User: The target is the 50S ribosomal protein L7ae-like protein from Eubacteriaceae: MLKSFDANTIVVGTRQTVKMIKKDKVSRVYIAKDCDEPIQQRIANLCEEHGIEIEQVDTMEELGEAAGIERKTAAVAKLK

The starting nanobody, numbered sequentially along its chain, is: QVQLVESGGGVVQAGGSLRLSCAASGSNFSLDRMAWYRQAPGNVRRLVAAIEVGDGATNYEDSVRGRFTISRDNAENTVSLQMNSLKPEDTAIYYCNVLYRDLEDPVELSSWGQGTQVTVSS

Reply: All structures and binding effects here are computed estimates that only experiments could confirm.

User: Could G54→D in CDR2, with E108→D and L109→K in CDR3, cost the binder some of its grip?

Reply: No, the predicted grip tightens greatly, and this variant becomes the current lead. Where glycine made no steady contact, D54 forms a salt bridge with target K22. The shorter D108 keeps the glutamate's packing and hydrogen bonds to target T14, including one to its backbone. K109, like the leucine, only grazes the target. The new charge pair plausibly helps, but the three substitutions share the credit.

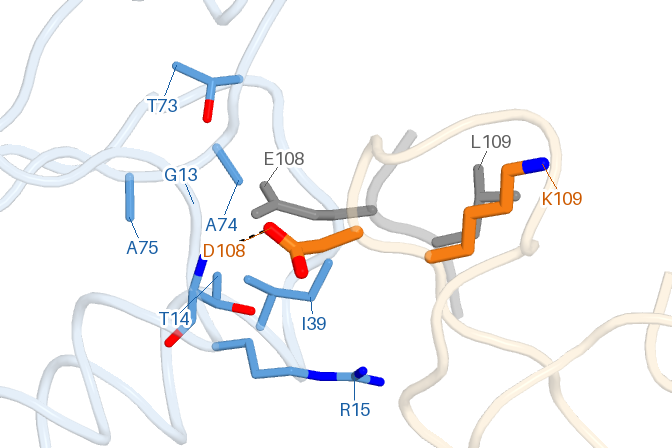
E108→D and L109→K near target T14, R15 and I39, with old side chains gray, new ones orange and target residues blue. Only one of the repeated predictions is pictured each time, with dashes for its possible hydrogen bonds; the text counts only contacts that most of the models share.

User: Do R33→E in CDR1 and R101→E in CDR3 undermine what the current lead does well?

Reply: Yes, they badly undermine predicted binding. E33 adds a salt bridge to its packing on target R42, and E101 replaces a like-charge encounter with target R15 by a salt bridge. Neighbouring contacts rearrange, with binder D54 losing target K22 and binder E52 gaining it. The contacts look attractive on paper and do not explain the decline.

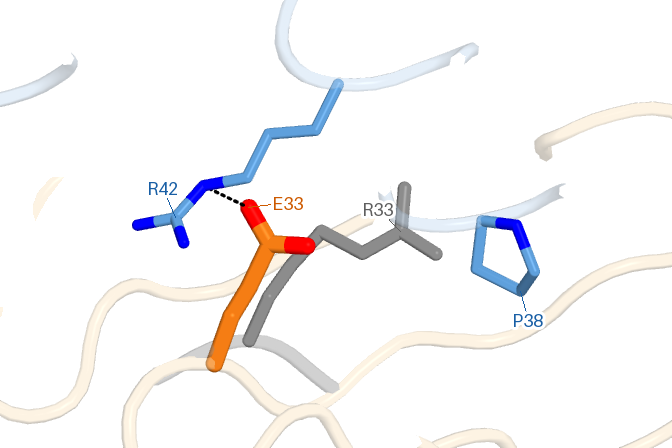
R33→E beside target P38 and R42.

User: Any binding penalty from D108→M?

Reply: Yes, a clear predicted penalty. Methionine packs against target T14, R15 and I39 but loses both of the aspartate's hydrogen bonds to T14. Binder D32 also trades its salt bridge with target R15 for one with R42. Extra nonpolar contact apparently cannot replace the polar anchor.

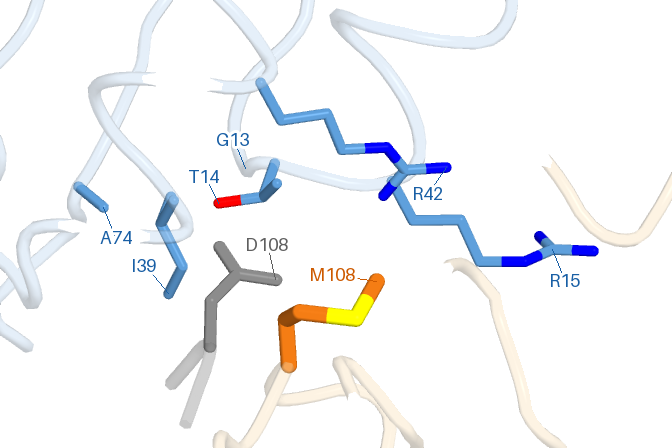
D108→M near target T14, R15 and I39.

User: Does L99→F in CDR3 bring about stronger binding than the current lead's?

Reply: No, predicted binding weakens sharply. Leucine nestles against target P38, I39 and R42, whereas the phenylalanine variant cannot be placed reliably on the target. A rigid aromatic ring may be too bulky for this spot.

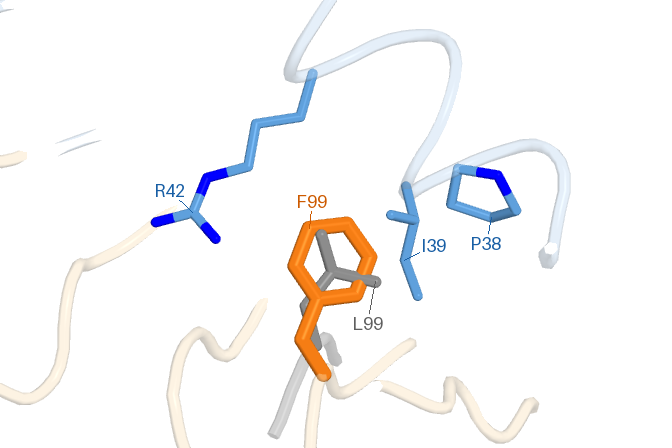
L99→F with target P38, I39 and R42.

User: Do D55→G in CDR2 and D105→S in CDR3 improve complementarity at the interface?

Reply: No, modelled binding worsens considerably. Glycine gives up the salt bridge from D55 to target K22, while position 105 has no steady contact before or after. The missing bridge is the likelier cause, though the pair leaves that unproven.

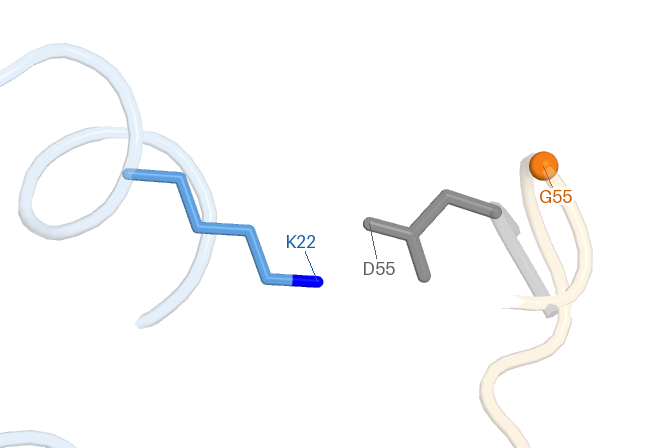
D55→G beside target K22.

User: Do L31→M in CDR1 and S110→A in CDR3 compromise binding?

Reply: No, they are a predicted improvement, and both enter the current lead. L31 only brushed target R15, whereas M31 hydrogen-bonds to it through the backbone, as binder S30 loses its own backbone bond. A110 lacks the serine hydroxyl but bonds to target D36 through its backbone and extends its packing to P38, whose nonpolar ring should suit a methyl group. Binder D54 switches from target K22 to R15, and binder D32 gains a bridge to target R42. Neither substitution can be credited alone.

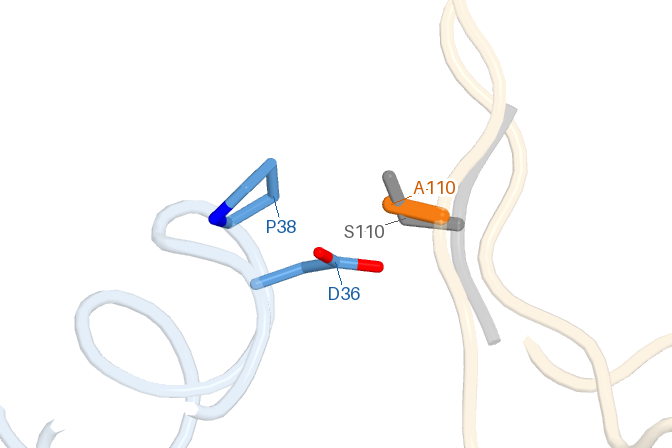
S110→A next to target D36 and P38.

User: Could A57→D in CDR2 and L99→I loosen the binder's hold?

Reply: No, the hold is predicted to tighten, so the current lead takes on both. Alanine had no steady partner, but D57 forms a salt bridge with target K22. I99 packs on target P38, I39 and R42, where leucine in the preceding lead reached only the last two. Charge pairing, a snugger fit or both could be responsible.

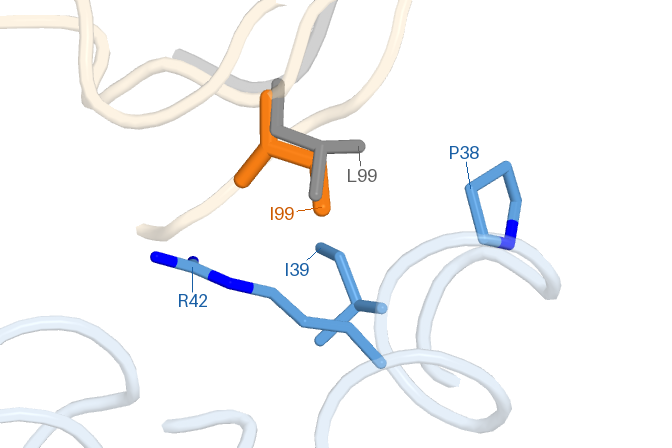
L99→I against target P38, I39 and R42.

User: Do D105→S and D108→Y undermine the current lead's strengths?

Reply: Yes, severely, according to the prediction. No trustworthy bound arrangement emerges, so new contacts cannot be described. D105 had no steady partner, while D108 hydrogen-bonded to target T14, which makes the large tyrosine the more natural suspect.

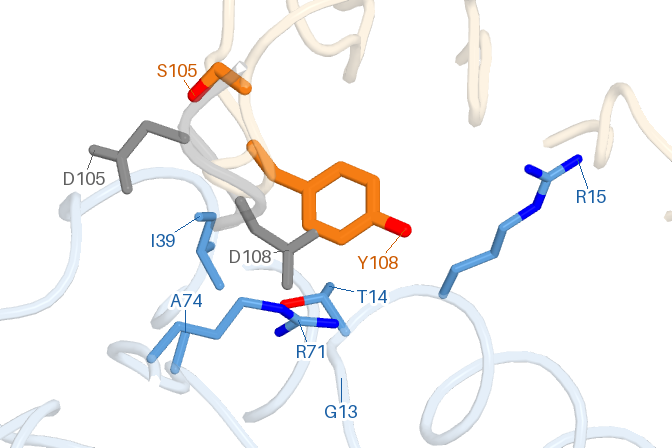
D108→Y and D105→S, with target residues including T14, R15 and R71.

User: Is there a binding penalty from combining R33→E, I99→L and K109→L?

Reply: Yes, a heavy predicted penalty, and the binder's placement becomes uncertain. Previously R33 packed on target R42, I99 lay against target P38, I39 and R42, and K109 hardly met the target. Both leucines were tolerated in the starting design, and E33 has now appeared in two poor variants, so suspicion leans toward it without isolating it.

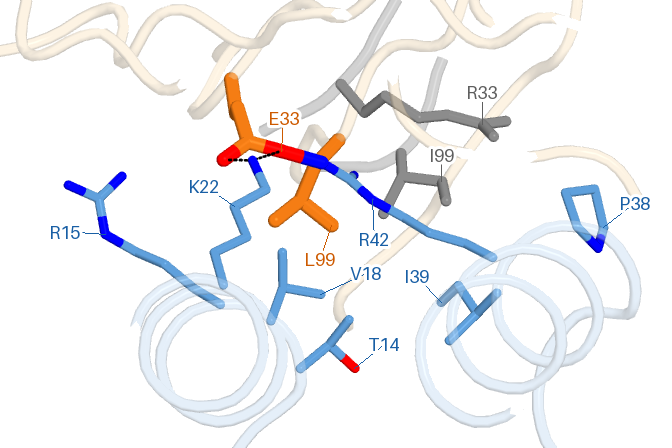
I99→L and R33→E, with target residues including P38, I39 and R42.

User: Do S30→E and D32→Q in CDR1 make binding stronger?

Reply: No, predicted binding roughly matches that of the current lead, which stays. E30 loses the serine's hydrogen bond to target R15 and scarcely reaches it, and binder M31 loses its backbone bond there. Q32 gives up salt bridges to target R15 and R42, but still packs on R15 and hydrogen-bonds to target T14 and R42. Those neutral bonds may offset the losses.

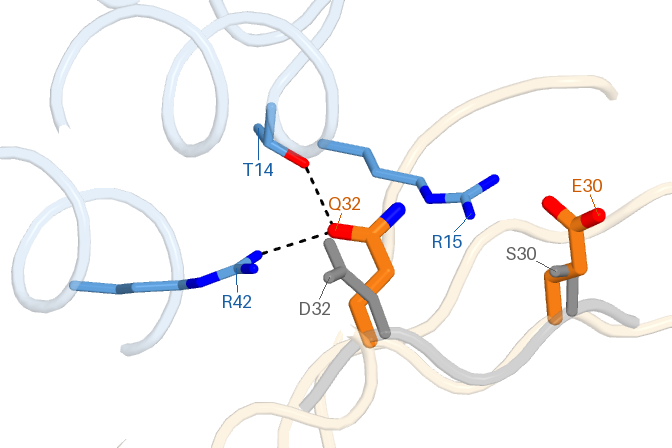
D32→Q and S30→E near target T14, R15 and R42.

User: Do E104→L, P106→V and D108→Q, all in CDR3, improve the fit to the target?

Reply: No, computed binding is much worse. Position 104 still has no steady contact, and V106 packs on target R71 as proline did. Q108 hydrogen-bonds to target T14 and R42 but misses the T14 backbone, while binder S30 and M31 lose their bonds to target R15. A carboxylate may suit that backbone better than an amide, although any of the three changes could contribute.

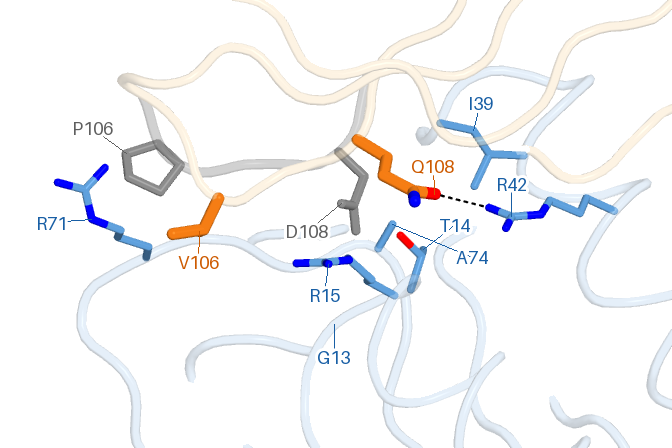
D108→Q and P106→V near target T14, R42 and R71.

User: Does I99→V compromise binding relative to the current lead?

Reply: Yes, predicted binding suffers greatly. Valine, one carbon smaller, keeps target I39 but loses P38 and R42. Taken with the phenylalanine result, this suggests a narrow size window that leucine and isoleucine fill.

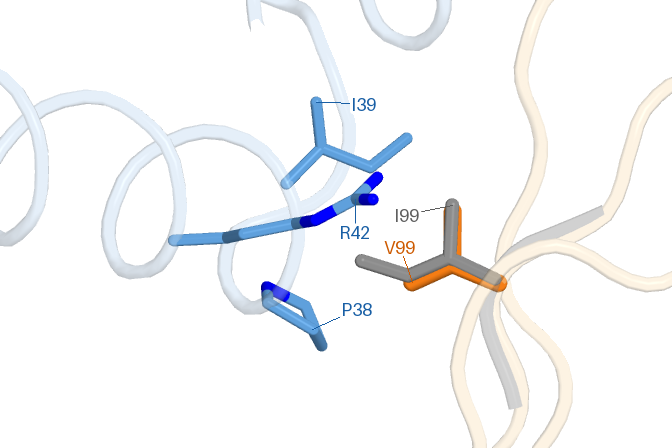
I99→V with target P38, I39 and R42.

User: Could S30→P cost the binder some grip?

Reply: Yes, the modelled grip loosens drastically. Proline loses the serine's hydrogen bond to target R15. Binder M31 also loses its bond to R15, and binder D32 its packing there and its bridge to target R42. Since the E30 variant lost both R15 hydrogen bonds at no evident cost, proline's constraint on the CDR1 backbone may be the greater problem.

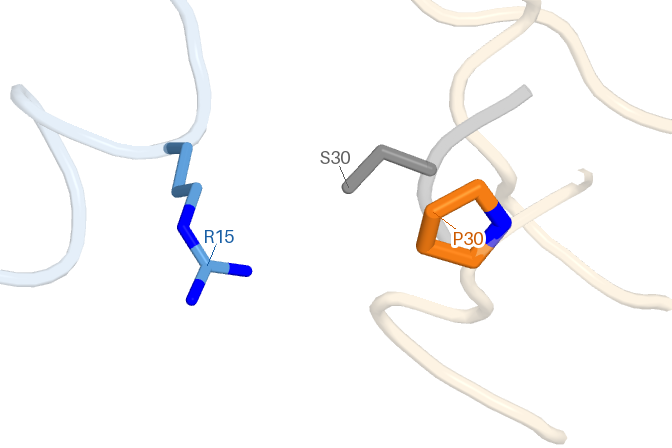
S30→P beside target R15.

User: Does R33→P undermine what the current lead achieves?

Reply: Yes, predicted binding falls steeply. R33 packed against target R42 despite their like charges, and with proline no dependable pose is found. Proline removes both the long side chain and the backbone NH, so lost packing or a distorted loop could explain it.

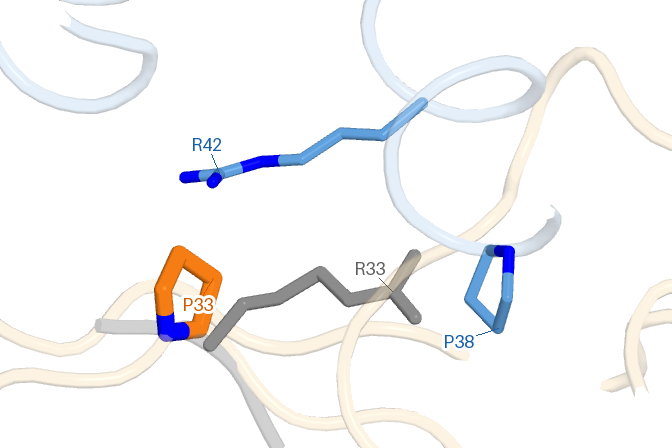
R33→P near target P38 and R42, with the variant laid onto the earlier design's pose.

User: Any penalty from R33→T with D105→R?

Reply: Yes, a large one is predicted. The short threonine relieves the like-charge pairing but only skims target R42. Position 105 still has no steady partner, and binder V107 loses its packing on target K72. The R33 contact may be worth more than its repulsion costs, though the charge reversal at 105 could also matter.

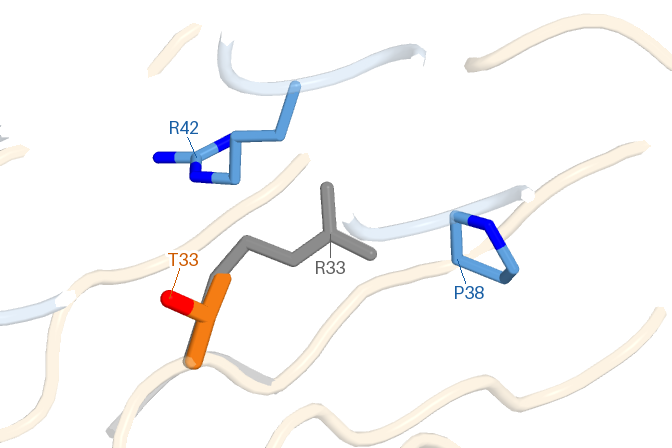
R33→T beside target P38 and R42.

User: Do S30→P and R33→F together strengthen binding?

Reply: No, binding is expected to weaken greatly. P30 again loses target R15, while F33 keeps the arginine's packing on target R42 without the like charge. Binder M31 loses its bond to target R15, and binder framework residue Y37 its bond to target Q41. S30→P was very damaging alone, so this says little about phenylalanine.

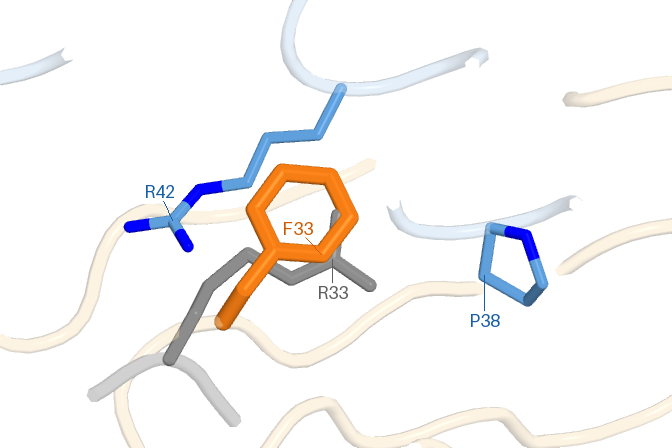
R33→F beside target P38 and R42.

User: Does A110→V improve complementarity with the target?

Reply: No, predicted binding worsens substantially. Valine adds target I39 to alanine's packing on D36 and P38, but loses the backbone hydrogen bond to D36. Binder S30 and M31 also let go of target R15. The branched side chain may nudge the binder out of position, whereas the smaller serine and alanine both allow a bond to D36.

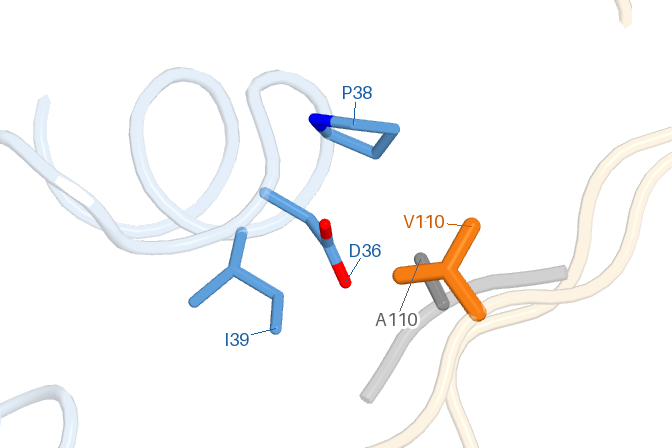
A110→V against target D36, P38 and I39.

User: Do D105→G and D108→L compromise binding?

Reply: Yes, the predicted loss is severe, with no reliable model of the complex. D105 had no steady contact to lose, but leucine cannot make D108's side-chain hydrogen bonds to target T14. That fits the methionine result, although glycine's effect on the loop cannot be separated out.

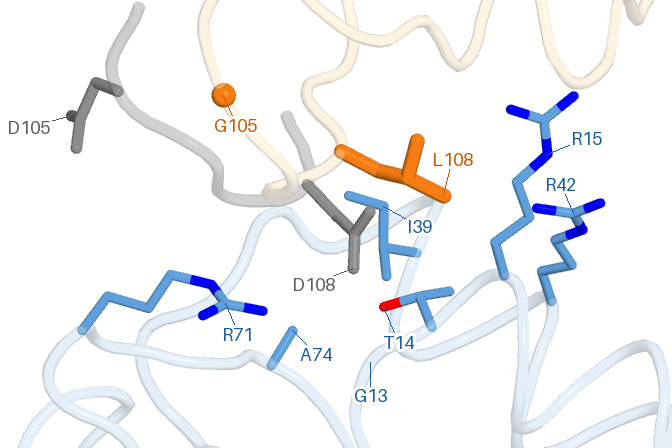
D108→L and D105→G, with target residues including T14, R15 and R71.

User: Could P106→G weaken the binder's grip?

Reply: No, the predicted grip tightens, and this variant becomes the current lead. Proline packed on target R71, which glycine hardly touches, while binder D54 gains packing on target R15. The contacts do not readily explain the gain, but a more flexible CDR3 may settle more comfortably.

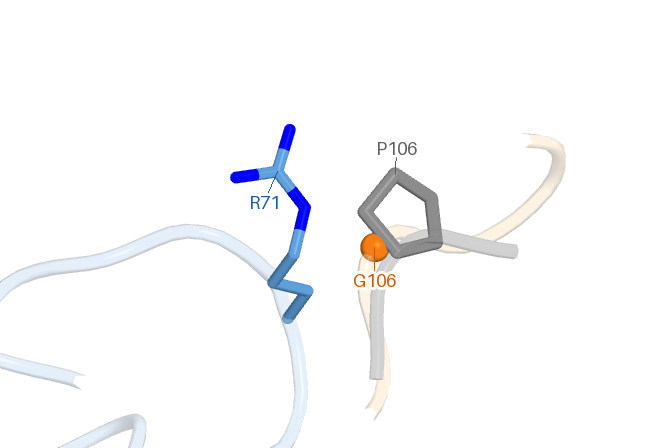
P106→G beside target R71.

User: Which design is best overall, and what does this target want from a binder?

Reply: The P106→G variant is best. It also carries L31→M, G54→D, A57→D, L99→I, E108→D, L109→K and S110→A, and is predicted to bind far better than the starting design, with a confidently modelled interface.

Its sequence is: QVQLVESGGGVVQAGGSLRLSCAASGSNFSMDRMAWYRQAPGNVRRLVAAIEVDDGDTNYEDSVRGRFTISRDNAENTVSLQMNSLKPEDTAIYYCNVIYRDLEDGVDKASWGQGTQVTVSS

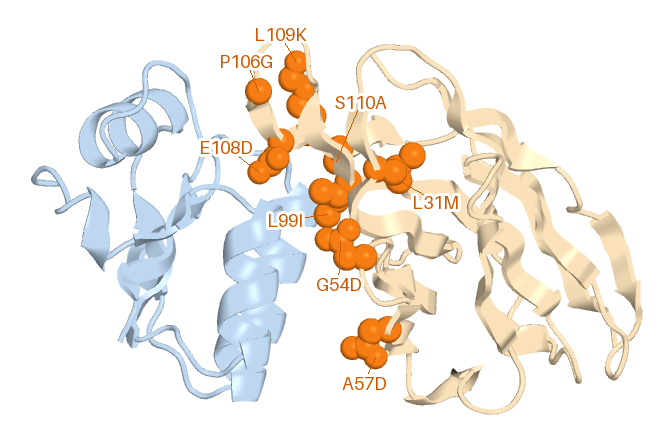
The final complex, with the target pale blue, the binder pale orange and side chains that differ from the start as orange spheres.

The predictions favor acidic binder residues facing the target's basic patch: D32, E52 and D54 toward R15 and R42, and D55 and D57 toward K22. Glutamine at 32 appears tolerable, at least alongside E30. They also favor a carboxylate at binder position 108 that hydrogen-bonds to target T14 and its backbone.

Around target P38 and I39, size seems decisive. The predictions favor a medium aliphatic side chain such as isoleucine at binder position 99 and a small one such as alanine at 110, whose backbone bonds to target D36. Binder N97 and W112 complete the packing on P38, and binder Y37 bonds to target Q41. Glycine is preferred to proline at binder position 106.

The predictions argue against proline at binder positions 30 and 33, phenylalanine or valine at 99, valine at 110, and hydrophobic replacements at 108. They also favor keeping binder R33 despite its like charge with target R42: every variant replacing it fares much worse, though most carry other changes too. Extra salt bridges or packing contacts alone do not guarantee better predicted binding.